The antibody Fv in this example covers a patch of SdhE, a bacterial FAD assembly factor, where helices meet the tail of the chain. The patch mixes exposed hydrophobic side chains with charged ones and with the backbone groups of the tail.

Target sequence: MNSSAPVTSSSPPPTGRDENEIVDPLAARRRRLHYRSWHRGTKEADILIGGFCDKHLADWGEAEIQWYEQLLEETDVDIMAWAIGTAPVPERYQGEIMSAMQALDYLSTP

Starting design: VH: DVQLQESGPGLVKPSQSLSLTCSVTGYSITSGHVWSWIRQFPGNKLEWMGYIHFQGKTGFNPSLKSRFSITRDTSKNQFFLKLNSVTTEDTATYYCTRGDLLGLGIDFWGQGTSVTVSS VL: DIQLTQTTSSLSASLGDRVTISCRASQDIKKRLNWYQQKPDGTVKLLIYYTDDLASGVPSRFTASGSGRDYSLAISNLEQEDIATYFCQQAIKSPSTFGGGTKLEIK

Computed backbone of the complex, before any changes:
């Protein structure tokens, strides 16, 4: 249920450390990326982009997260075409993460 | 108009290998989609066997272990099933299919070919 | 593997009726559920994909719904051509699996 109230906005006191910040300093960015990956606006994009995110997000450090944040600013038509291989990948996105996206092993295709 | 047609022997003896061909017209098997084999046992149970997608990557149902393989000949626009060491439990109607890469449906099915494994 | 259960293996109805066919998954499949029609001659066609989207050329009297583990296909204003066996399929986890089928007969 998506309510207008904030999801658990009980912030810790200003003098205390947030346990999430100590354990995973990228936690807020991971949560945002997970949400964005599954809310692309079409079933096709949600399945491919969300599925990829679910498999790999937890393993990423800062550089991978930054790369993915930039990728998700592109149109879903382009992201899907690159991942499936129906259009060439721009030089700025070529590399190991895109190769993993092109593996399509995070899909349950048939 | 996309069409898929299975061909191969209707009778195979136990311990032999089953080989089937799917001939595809109206769409190149290298242009997109996932190309699969699905079989239907007596009693209507359907079993997905495995796929080869448009770029040649394959996947298979672990229940078939190493007995099953799928290959293709892109120049003939065909893909193939091979099932080794068959038993009477492999008696089924075999379908070749085209499906969406994202699992959004198997939109073309061949007519099916009946295979009996019997001595 | 994810099991799909179609508890009704056979049902009989009259022309013009509305029928509902159920499919229950052994776990949450997040709407990744497709429906197929198999005619008596063995031919199979896609009816519905992703819970409730109609495949190309499928009449609007076919509808579907569901979420989580529970899914259904409804056929309104039954016609003679609807004599068939109906299968659900999950597409969330490999290996993809099918329900056992529901055979529809017209009285």
């Amino acid at each position: 249920m998506n309510s207008s109230a904030p999801v658990t906005s009980s912030s810790p006191p200003p003098t205390g450390r947030d346990e999430n910040e100590i354990v995973d300093p990228l936690a807020a960015r991971r949560r945002r990326l997970h949400y964005r990956s599954w809310h692309r606006g079409t079933k096709e994009a949600d399945i491919l982009i969300g599925g990829f995110c679910d498999k790999h997000l937890a393993d990423w450090g800062e550089a991978e997260i930054q790369w993915y944040e930039q990728l998700l600013e592109e149109t879903d038509v382009d992201i899907m075409a690159w991942a499936i291989g129906t259009a060439p990948v721009p030089e700025r996105y070529q590399g190991e993460i895109m190769s993993a996206m092109q593996a399509l092993d995070y899909l349950s295709t048939p | 108009d996309v069409q898929l047609q299975e061909s191969g022997p209707g009778l195979v003896k136990p311990s032999q290998s089953l080989s089937l061909t799917c001939s595809v017209t109206g769409y190149s098997i290298t242009s997109g989609h996932v190309w699969s084999w699905i079989r239907q046992f007596p009693g209507n149970k359907l079993e997905w066997m495995g796929y080869i997608h448009f770029q040649g990557k394959t996947g298979f149902n672990p229940s078939l272990k190493s007995r099953f393989s799928i290959t293709r000949d892109t120049s003939k626009n065909q893909f193939f099933l091979k099932l080794n060491s068959v038993t009477t439990e492999d008696t089924a109607t075999y379908y070749c299919t085209r499906g969406d890469l994202l699992g959004l449906g198997i939109d073309f099915w061949g007519q099916g070919t009946s295979v009996t494994v019997s001595s | 593997d994810i099991q799909l259960t179609q508890t009704t293996s056979s049902l009989s109805a009259s022309l013009g009726d509305r029928v509902t066919i159920s499919c229950r998954a052994s776990q949450d499949i997040k709407k990744r559920l497709n429906w197929y029609q198999q005619k008596p001659d063995g031919t199979v066609k896609l009816l519905i994909y992703y819970t409730d989207d109609l495949a190309s050329g499928v009449p609007s009297r076919f509808t579907a719904s569901g979420s989580g583990r529970d899914y259904s296909l409804a056929i309104s204003n039954l016609e003679q051509e609807d004599i068939a066996t109906y299968f659900c399929q999950q597409a969330i986890k490999s290996p993809s699996t099918f329900g056992g089928g529901t055979k529809l007969e017209i009285k």

Every structure and binding effect described here is a computed prediction and may be mistaken. Numbering runs sequentially along each chain, not by an antibody scheme. Binder residues carry the label VH or VL, and unlabelled residues belong to SdhE. Each variant is built on and compared with the reference, the best design so far, which at first is the starting design.

## Variant 1: VH 34, VH 55 and VL 96

This variant changes VH valine 34 to isoleucine, VH glutamine 55 to lysine and VL serine 96 to threonine. VH Val34 rests against Thr109 and Pro110 in the target's tail, VL Ser96 also meets Pro110, and VH Gln55 grazes Ile84 and Gly85.

The combination is inferior by the score, so the reference stands. VH Ile34 has no lasting contact, VL Thr96 only brushes Pro110, and VH Lys55 remains as peripheral as the glutamine. A looser hold on the tail may be responsible, though no single change can be blamed.

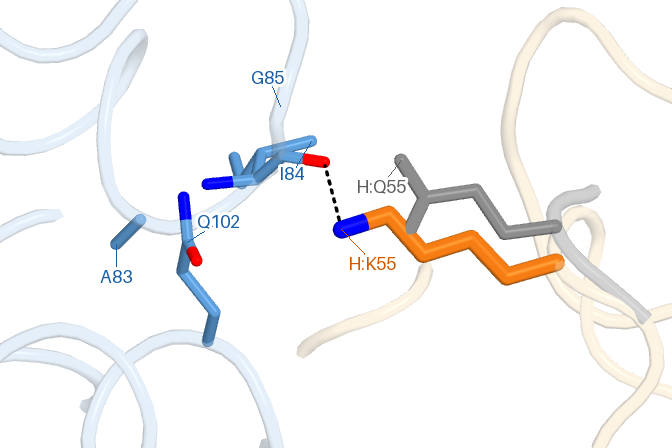
VH glutamine 55 to lysine near Ile84 and Gly85, with the old side chain gray, the new one orange and target residues blue. Dashes in these pictures mark polar contacts in a single prediction; some don't hold up in repeat predictions, and the text doesn't count them.

## Variant 2: VL 96

Here VL serine 96 to threonine is made alone, adding a methyl group to the CDR-L3 residue that lies against Pro110.

Predicted binding is essentially unchanged, and the serine stays. The threonine shifts to Thr109, while VH Val34 loses its contact with that residue. The interface seems to trade one contact for another.

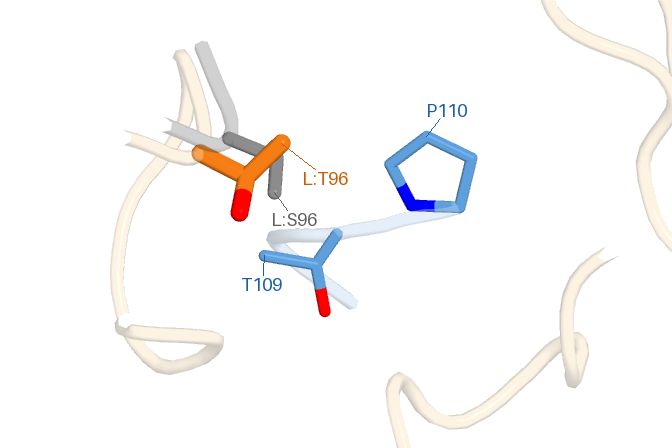
VL serine 96 to threonine beside Thr109 and Pro110.

## Variant 3: VL 50

In CDR-L2, VL tyrosine 50 goes to serine. The tyrosine lies against Lys43, on one of the target's helices.

The change is predicted to weaken binding and is dropped. The serine still touches Lys43 and even forms hydrogen bonds with it. An aromatic ring offers a broad face to a lysine's long side chain, and exposed hydrogen bonds, which compete with water, probably cannot replace that.

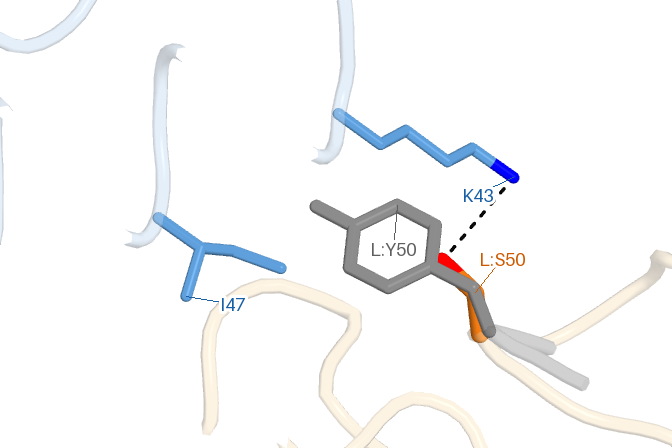
VL tyrosine 50 to serine with Lys43 and Ile47.

## Variant 4: VH 54, VL 50 and VL 96

VH phenylalanine 54 to isoleucine joins VL tyrosine 50 to serine and VL serine 96 to threonine. The old residues contact Ile84, Lys43 and Pro110, respectively.

By the score this variant is inferior, and none of it is kept. VH Ile54 only skims Ile84 and Thr86, VL Ser50 again hydrogen bonds to Lys43, and VL Thr96 loses steady contact. VL Ser94 gains a backbone hydrogen bond with Ser108, but VH Val34 leaves Thr109. Since VL Ser50 is unfavorable alone, the cost of losing the phenylalanine is uncertain.

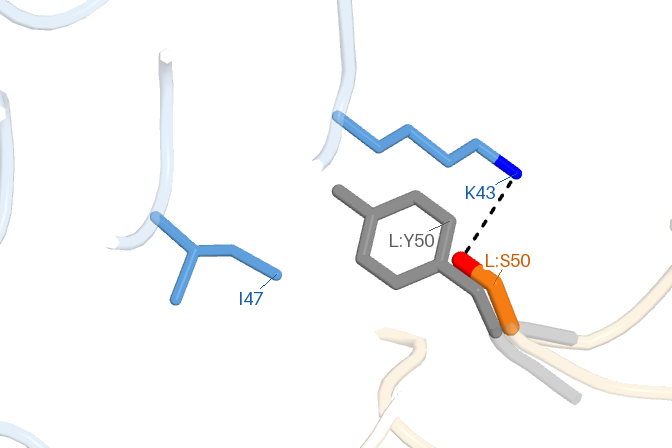
VL tyrosine 50 to serine, one of this variant's changes, near Lys43 and Ile47.

## Variant 5: VL 50

Changing VL tyrosine 50 to asparagine puts an amide in place of the ring beside Lys43.

This is predicted to weaken binding greatly, and the tyrosine remains. The complex cannot be modelled reliably, so there are no new contacts to interpret. Both smaller polar replacements fare poorly, suggesting that the ring matters.

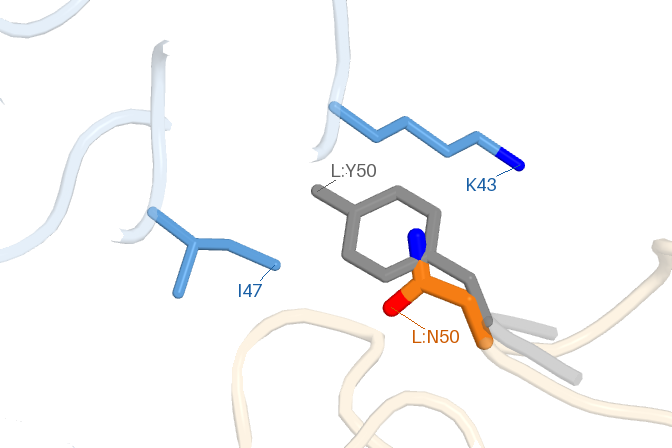
VL tyrosine 50 to asparagine, shown with Lys43 and Ile47.

## Variant 6: VH 100

VH aspartate 100 to asparagine removes a negative charge from CDR-H3. The aspartate makes only glancing contact with Thr109.

The result is inferior by the score and is set aside. The asparagine hydrogen bonds to Glu44, VL Ala91 makes a backbone hydrogen bond to Ser108, and VL Asp53 adds packing with Lys43. However, VH Val34 loses Thr109, VL Arg32 loses Ile47 and VL Ser96 loses Pro110. Such scattered effects suggest that the aspartate helps position the loop.

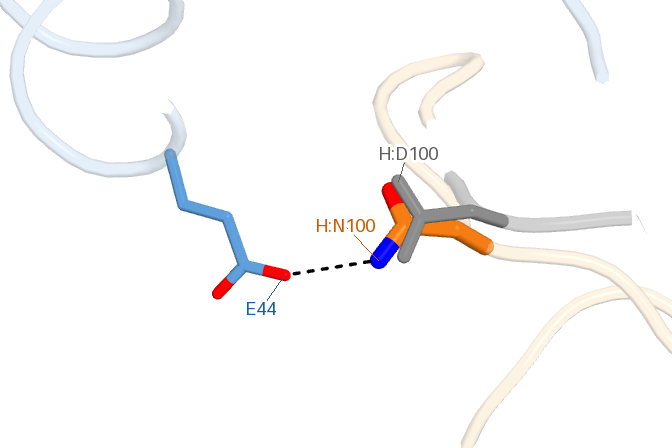
VH aspartate 100 to asparagine near Glu44.

## Variant 7: VL 53

The next change is VL aspartate 53 to asparagine. This CDR-L2 aspartate forms a salt bridge with Lys43.

The variant is far inferior by the score and is discarded. No trustworthy binding arrangement emerges. Because asparagine nearly preserves the shape while removing the charge, the salt bridge is probably an important anchor.

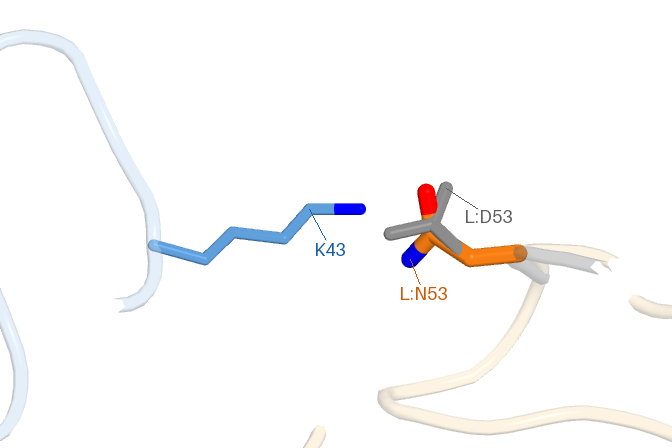
VL aspartate 53 to asparagine beside Lys43, with the variant overlaid on the reference's pose.

## Variant 8: VH 34, VH 53 and VH 55

This variant combines VH valine 34 to isoleucine, VH histidine 53 to asparagine and VH glutamine 55 to lysine. The valine contacts Thr109 and Pro110. In CDR-H2, the histidine grazes Leu104, and the glutamine grazes Ile84 and Gly85.

Together they are predicted to strengthen binding, and this becomes the reference. VH Ile34 rests on Pro110, VH Lys55 hydrogen bonds to the backbone of Gln102, and VH Phe54 now reaches Leu104. VH Asn53 has no persistent contact, but its smaller size may let CDR-H2 settle closer. Variant 1 shares two of these changes, yet also alters VL 96, so the asparagine's contribution is not isolated.

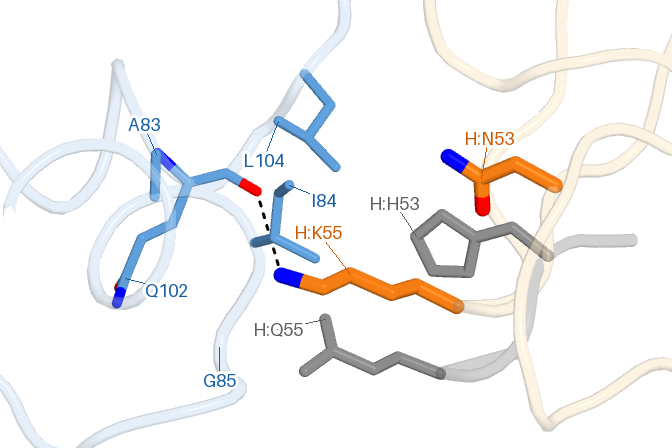
VH glutamine 55 to lysine and VH histidine 53 to asparagine near Ile84, Gln102 and Leu104.

## Variant 9: VH 32

In CDR-H1, VH glycine 32 goes to asparagine. The glycine has no regular contact with the target.

This variant is superior by the score and takes over as the reference. The asparagine makes no steady contact either, and VH Leu101 loses packing against Leu104 and Leu107. The contacts do not explain the gain, although replacing a flexible glycine might steady the loop.

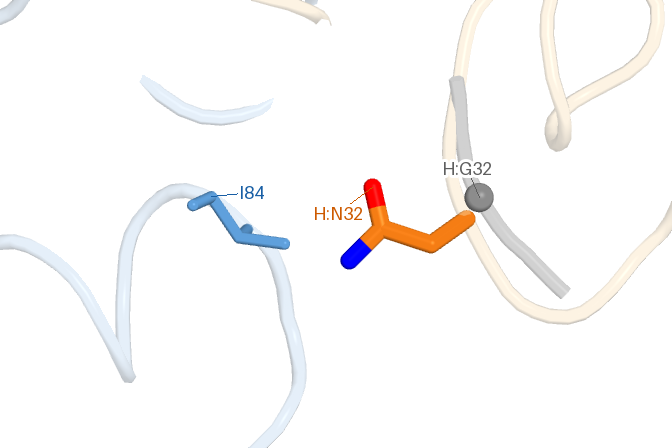
VH glycine 32 to asparagine, shown with Ile84.

## Variant 10: VH 101

VH leucine 101 to glycine removes a CDR-H3 side chain that now only lightly touches Ile84 and Leu107.

A large weakening of binding is predicted, so the leucine stays. VH Gly101 and VH Gly103 both form backbone hydrogen bonds with Thr109, suggesting a rearranged loop. The leucine probably supplies hydrophobic bulk and conformational restraint that its light contacts understate.

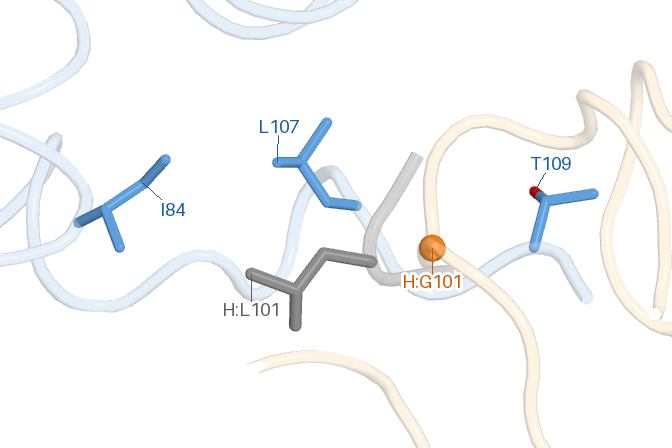
VH leucine 101 to glycine among Ile84, Leu107 and Thr109.

## Variant 11: VL 92

VL isoleucine 92 to leucine moves a side-chain branch in CDR-L3. In the current reference, the isoleucine just brushes Ser108.

The score is about level, and the reference is retained. VL Leu92 makes a backbone hydrogen bond to Ser108, as the isoleucine does in the starting design. Either side chain can plausibly support a main-chain interaction.

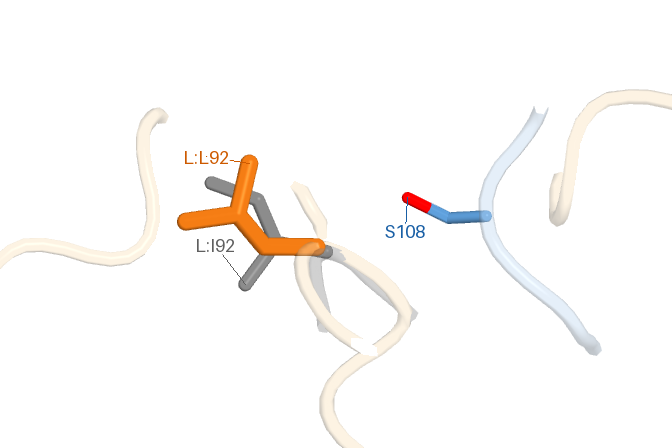
VL isoleucine 92 to leucine next to Ser108.

## Variant 12: VH 102

VH leucine 102 to alanine shortens a CDR-H3 residue nestled among Glu44, Ile47, Leu48 and Leu107.

Predicted binding weakens, and the change is not adopted. The alanine reaches only Ile47. A methyl group likely leaves this largely hydrophobic hollow underfilled.

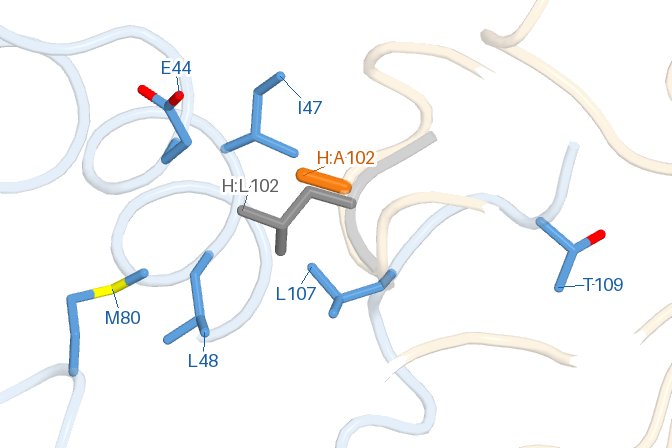
VH leucine 102 to alanine near Glu44, Ile47, Leu48 and Leu107.

## Variant 13: VH 103

VH glycine 103 to alanine adds a methyl group where CDR-H3 skims Thr109 and Pro110.

The alanine variant is inferior by the score, so the glycine is kept. The new residue grazes Ser108 instead, and VL Asp52 gains a salt bridge with Lys43. The loop may need glycine's small size or backbone freedom to fit beside the tail.

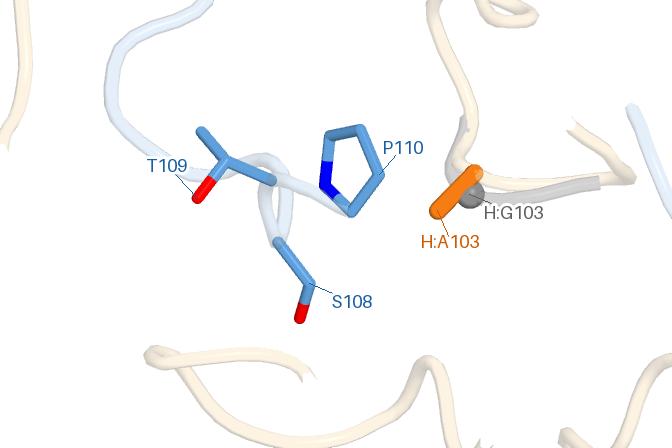
VH glycine 103 to alanine beside Ser108, Thr109 and Pro110.

## Variant 14: VH 51

VH tyrosine 51 to isoleucine replaces a CDR-H2 residue that has no stable target contact.

Predicted binding hardly moves, and the tyrosine is retained. The isoleucine meets Pro110, and VH Leu101 regains Leu104. The contacts leave it unclear why these additions bring no benefit.

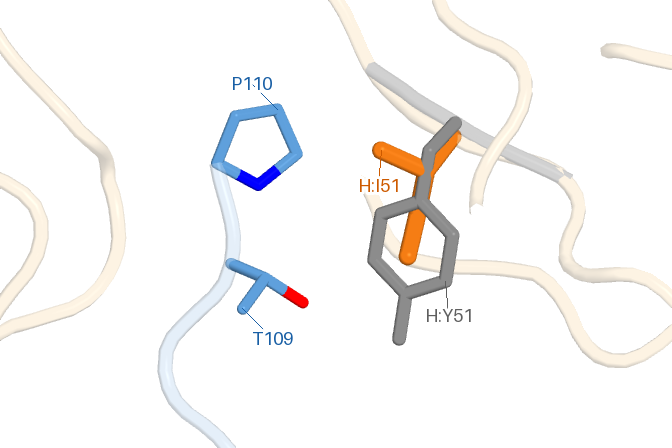
VH tyrosine 51 to isoleucine near Thr109 and Pro110.

## Variant 15: VL 96

VL serine 96 to threonine returns, now on a reference carrying the VH changes of variants 8 and 9. The serine still lies against Pro110.

This time the change is predicted to strengthen binding, giving a new reference. The threonine contacts both Thr109 and Pro110. Packing also appears between VH Ile34 and Ser108, VH Lys55 and Gln102, and VH Leu101 and Leu107. The extra methyl, neutral in variant 2, seems to help once the altered VH seats the tail differently.

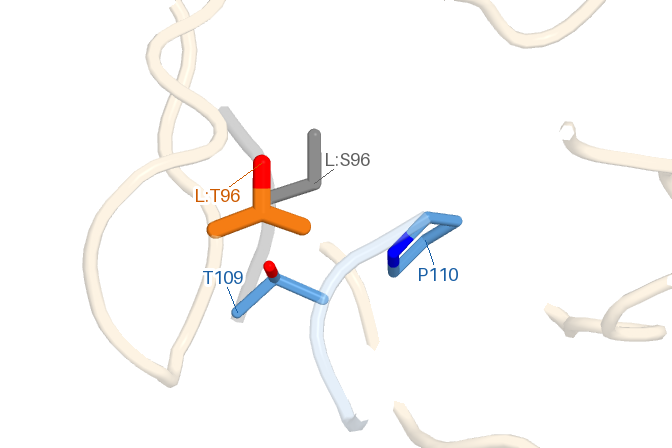
VL serine 96 to threonine on the updated VH background, with Thr109 and Pro110.

## Variant 16: VH 101, VH 103 and VL 50

This variant changes VH leucine 101 to asparagine, VH glycine 103 to asparagine and VL tyrosine 50 to tryptophan. The leucine rests on Ile84 and Leu107, the glycine skims Thr109 and Pro110, and the tyrosine lies against Lys43.

By the score it is far inferior, and the reference holds. No dependable model of the complex results. All three positions are sensitive to single changes, so the loss cannot be assigned to any one.

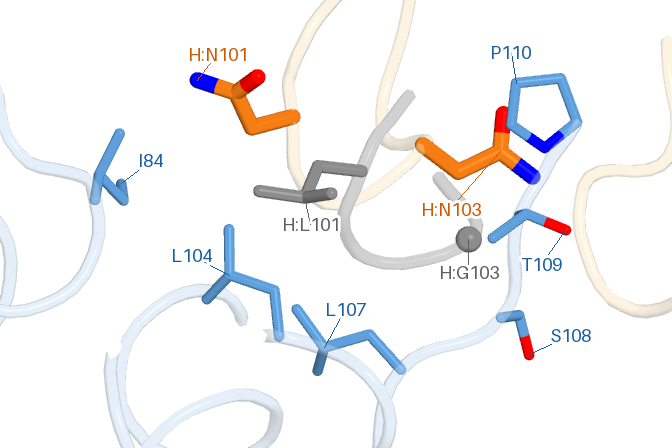
VH leucine 101 to asparagine and VH glycine 103 to asparagine near Ile84, Leu107, Thr109 and Pro110.

The best design overall is variant 15, which is far superior to the start by the score and has a confidently predicted interface. It carries VH Asn32, VH Ile34, VH Asn53, VH Lys55 and VL Thr96.

Final design: VH: DVQLQESGPGLVKPSQSLSLTCSVTGYSITSNHIWSWIRQFPGNKLEWMGYINFKGKTGFNPSLKSRFSITRDTSKNQFFLKLNSVTTEDTATYYCTRGDLLGLGIDFWGQGTSVTVSS VL: DIQLTQTTSSLSASLGDRVTISCRASQDIKKRLNWYQQKPDGTVKLLIYYTDDLASGVPSRFTASGSGRDYSLAISNLEQEDIATYFCQQAIKSPTTFGGGTKLEIK

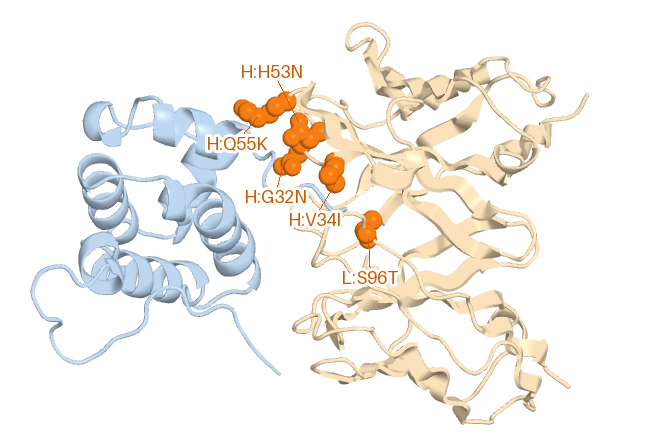
The whole final complex, with SdhE pale blue, the binder pale orange and side chains that differ from the start as orange spheres.

On this surface, the predictions favor an acid and a ring at Lys43, supplied by VL Asp53 and VL Tyr50. They favor sizeable hydrophobic residues across the neighboring patch: VH Leu102 at Ile47, Leu48 and Leu107, and VH Leu101 at Ile84 and Leu107. VH Phe54 and VH Lys55 extend the modelled interface to Leu104 and Gln102.

The tail appears to want a close fit, with VH Ile34, VH Trp48, VH Ile106 and VL Thr96 around Pro110, while VL Gln89 and VL Ala91 add hydrogen bonds to its last two residues. The predictions argue against neutralizing VL Asp53 or VH Asp100, shrinking VH Leu101 or VH Leu102, enlarging VH Gly103, or trading the ring at VL 50 for a small polar group, even when new hydrogen bonds appear.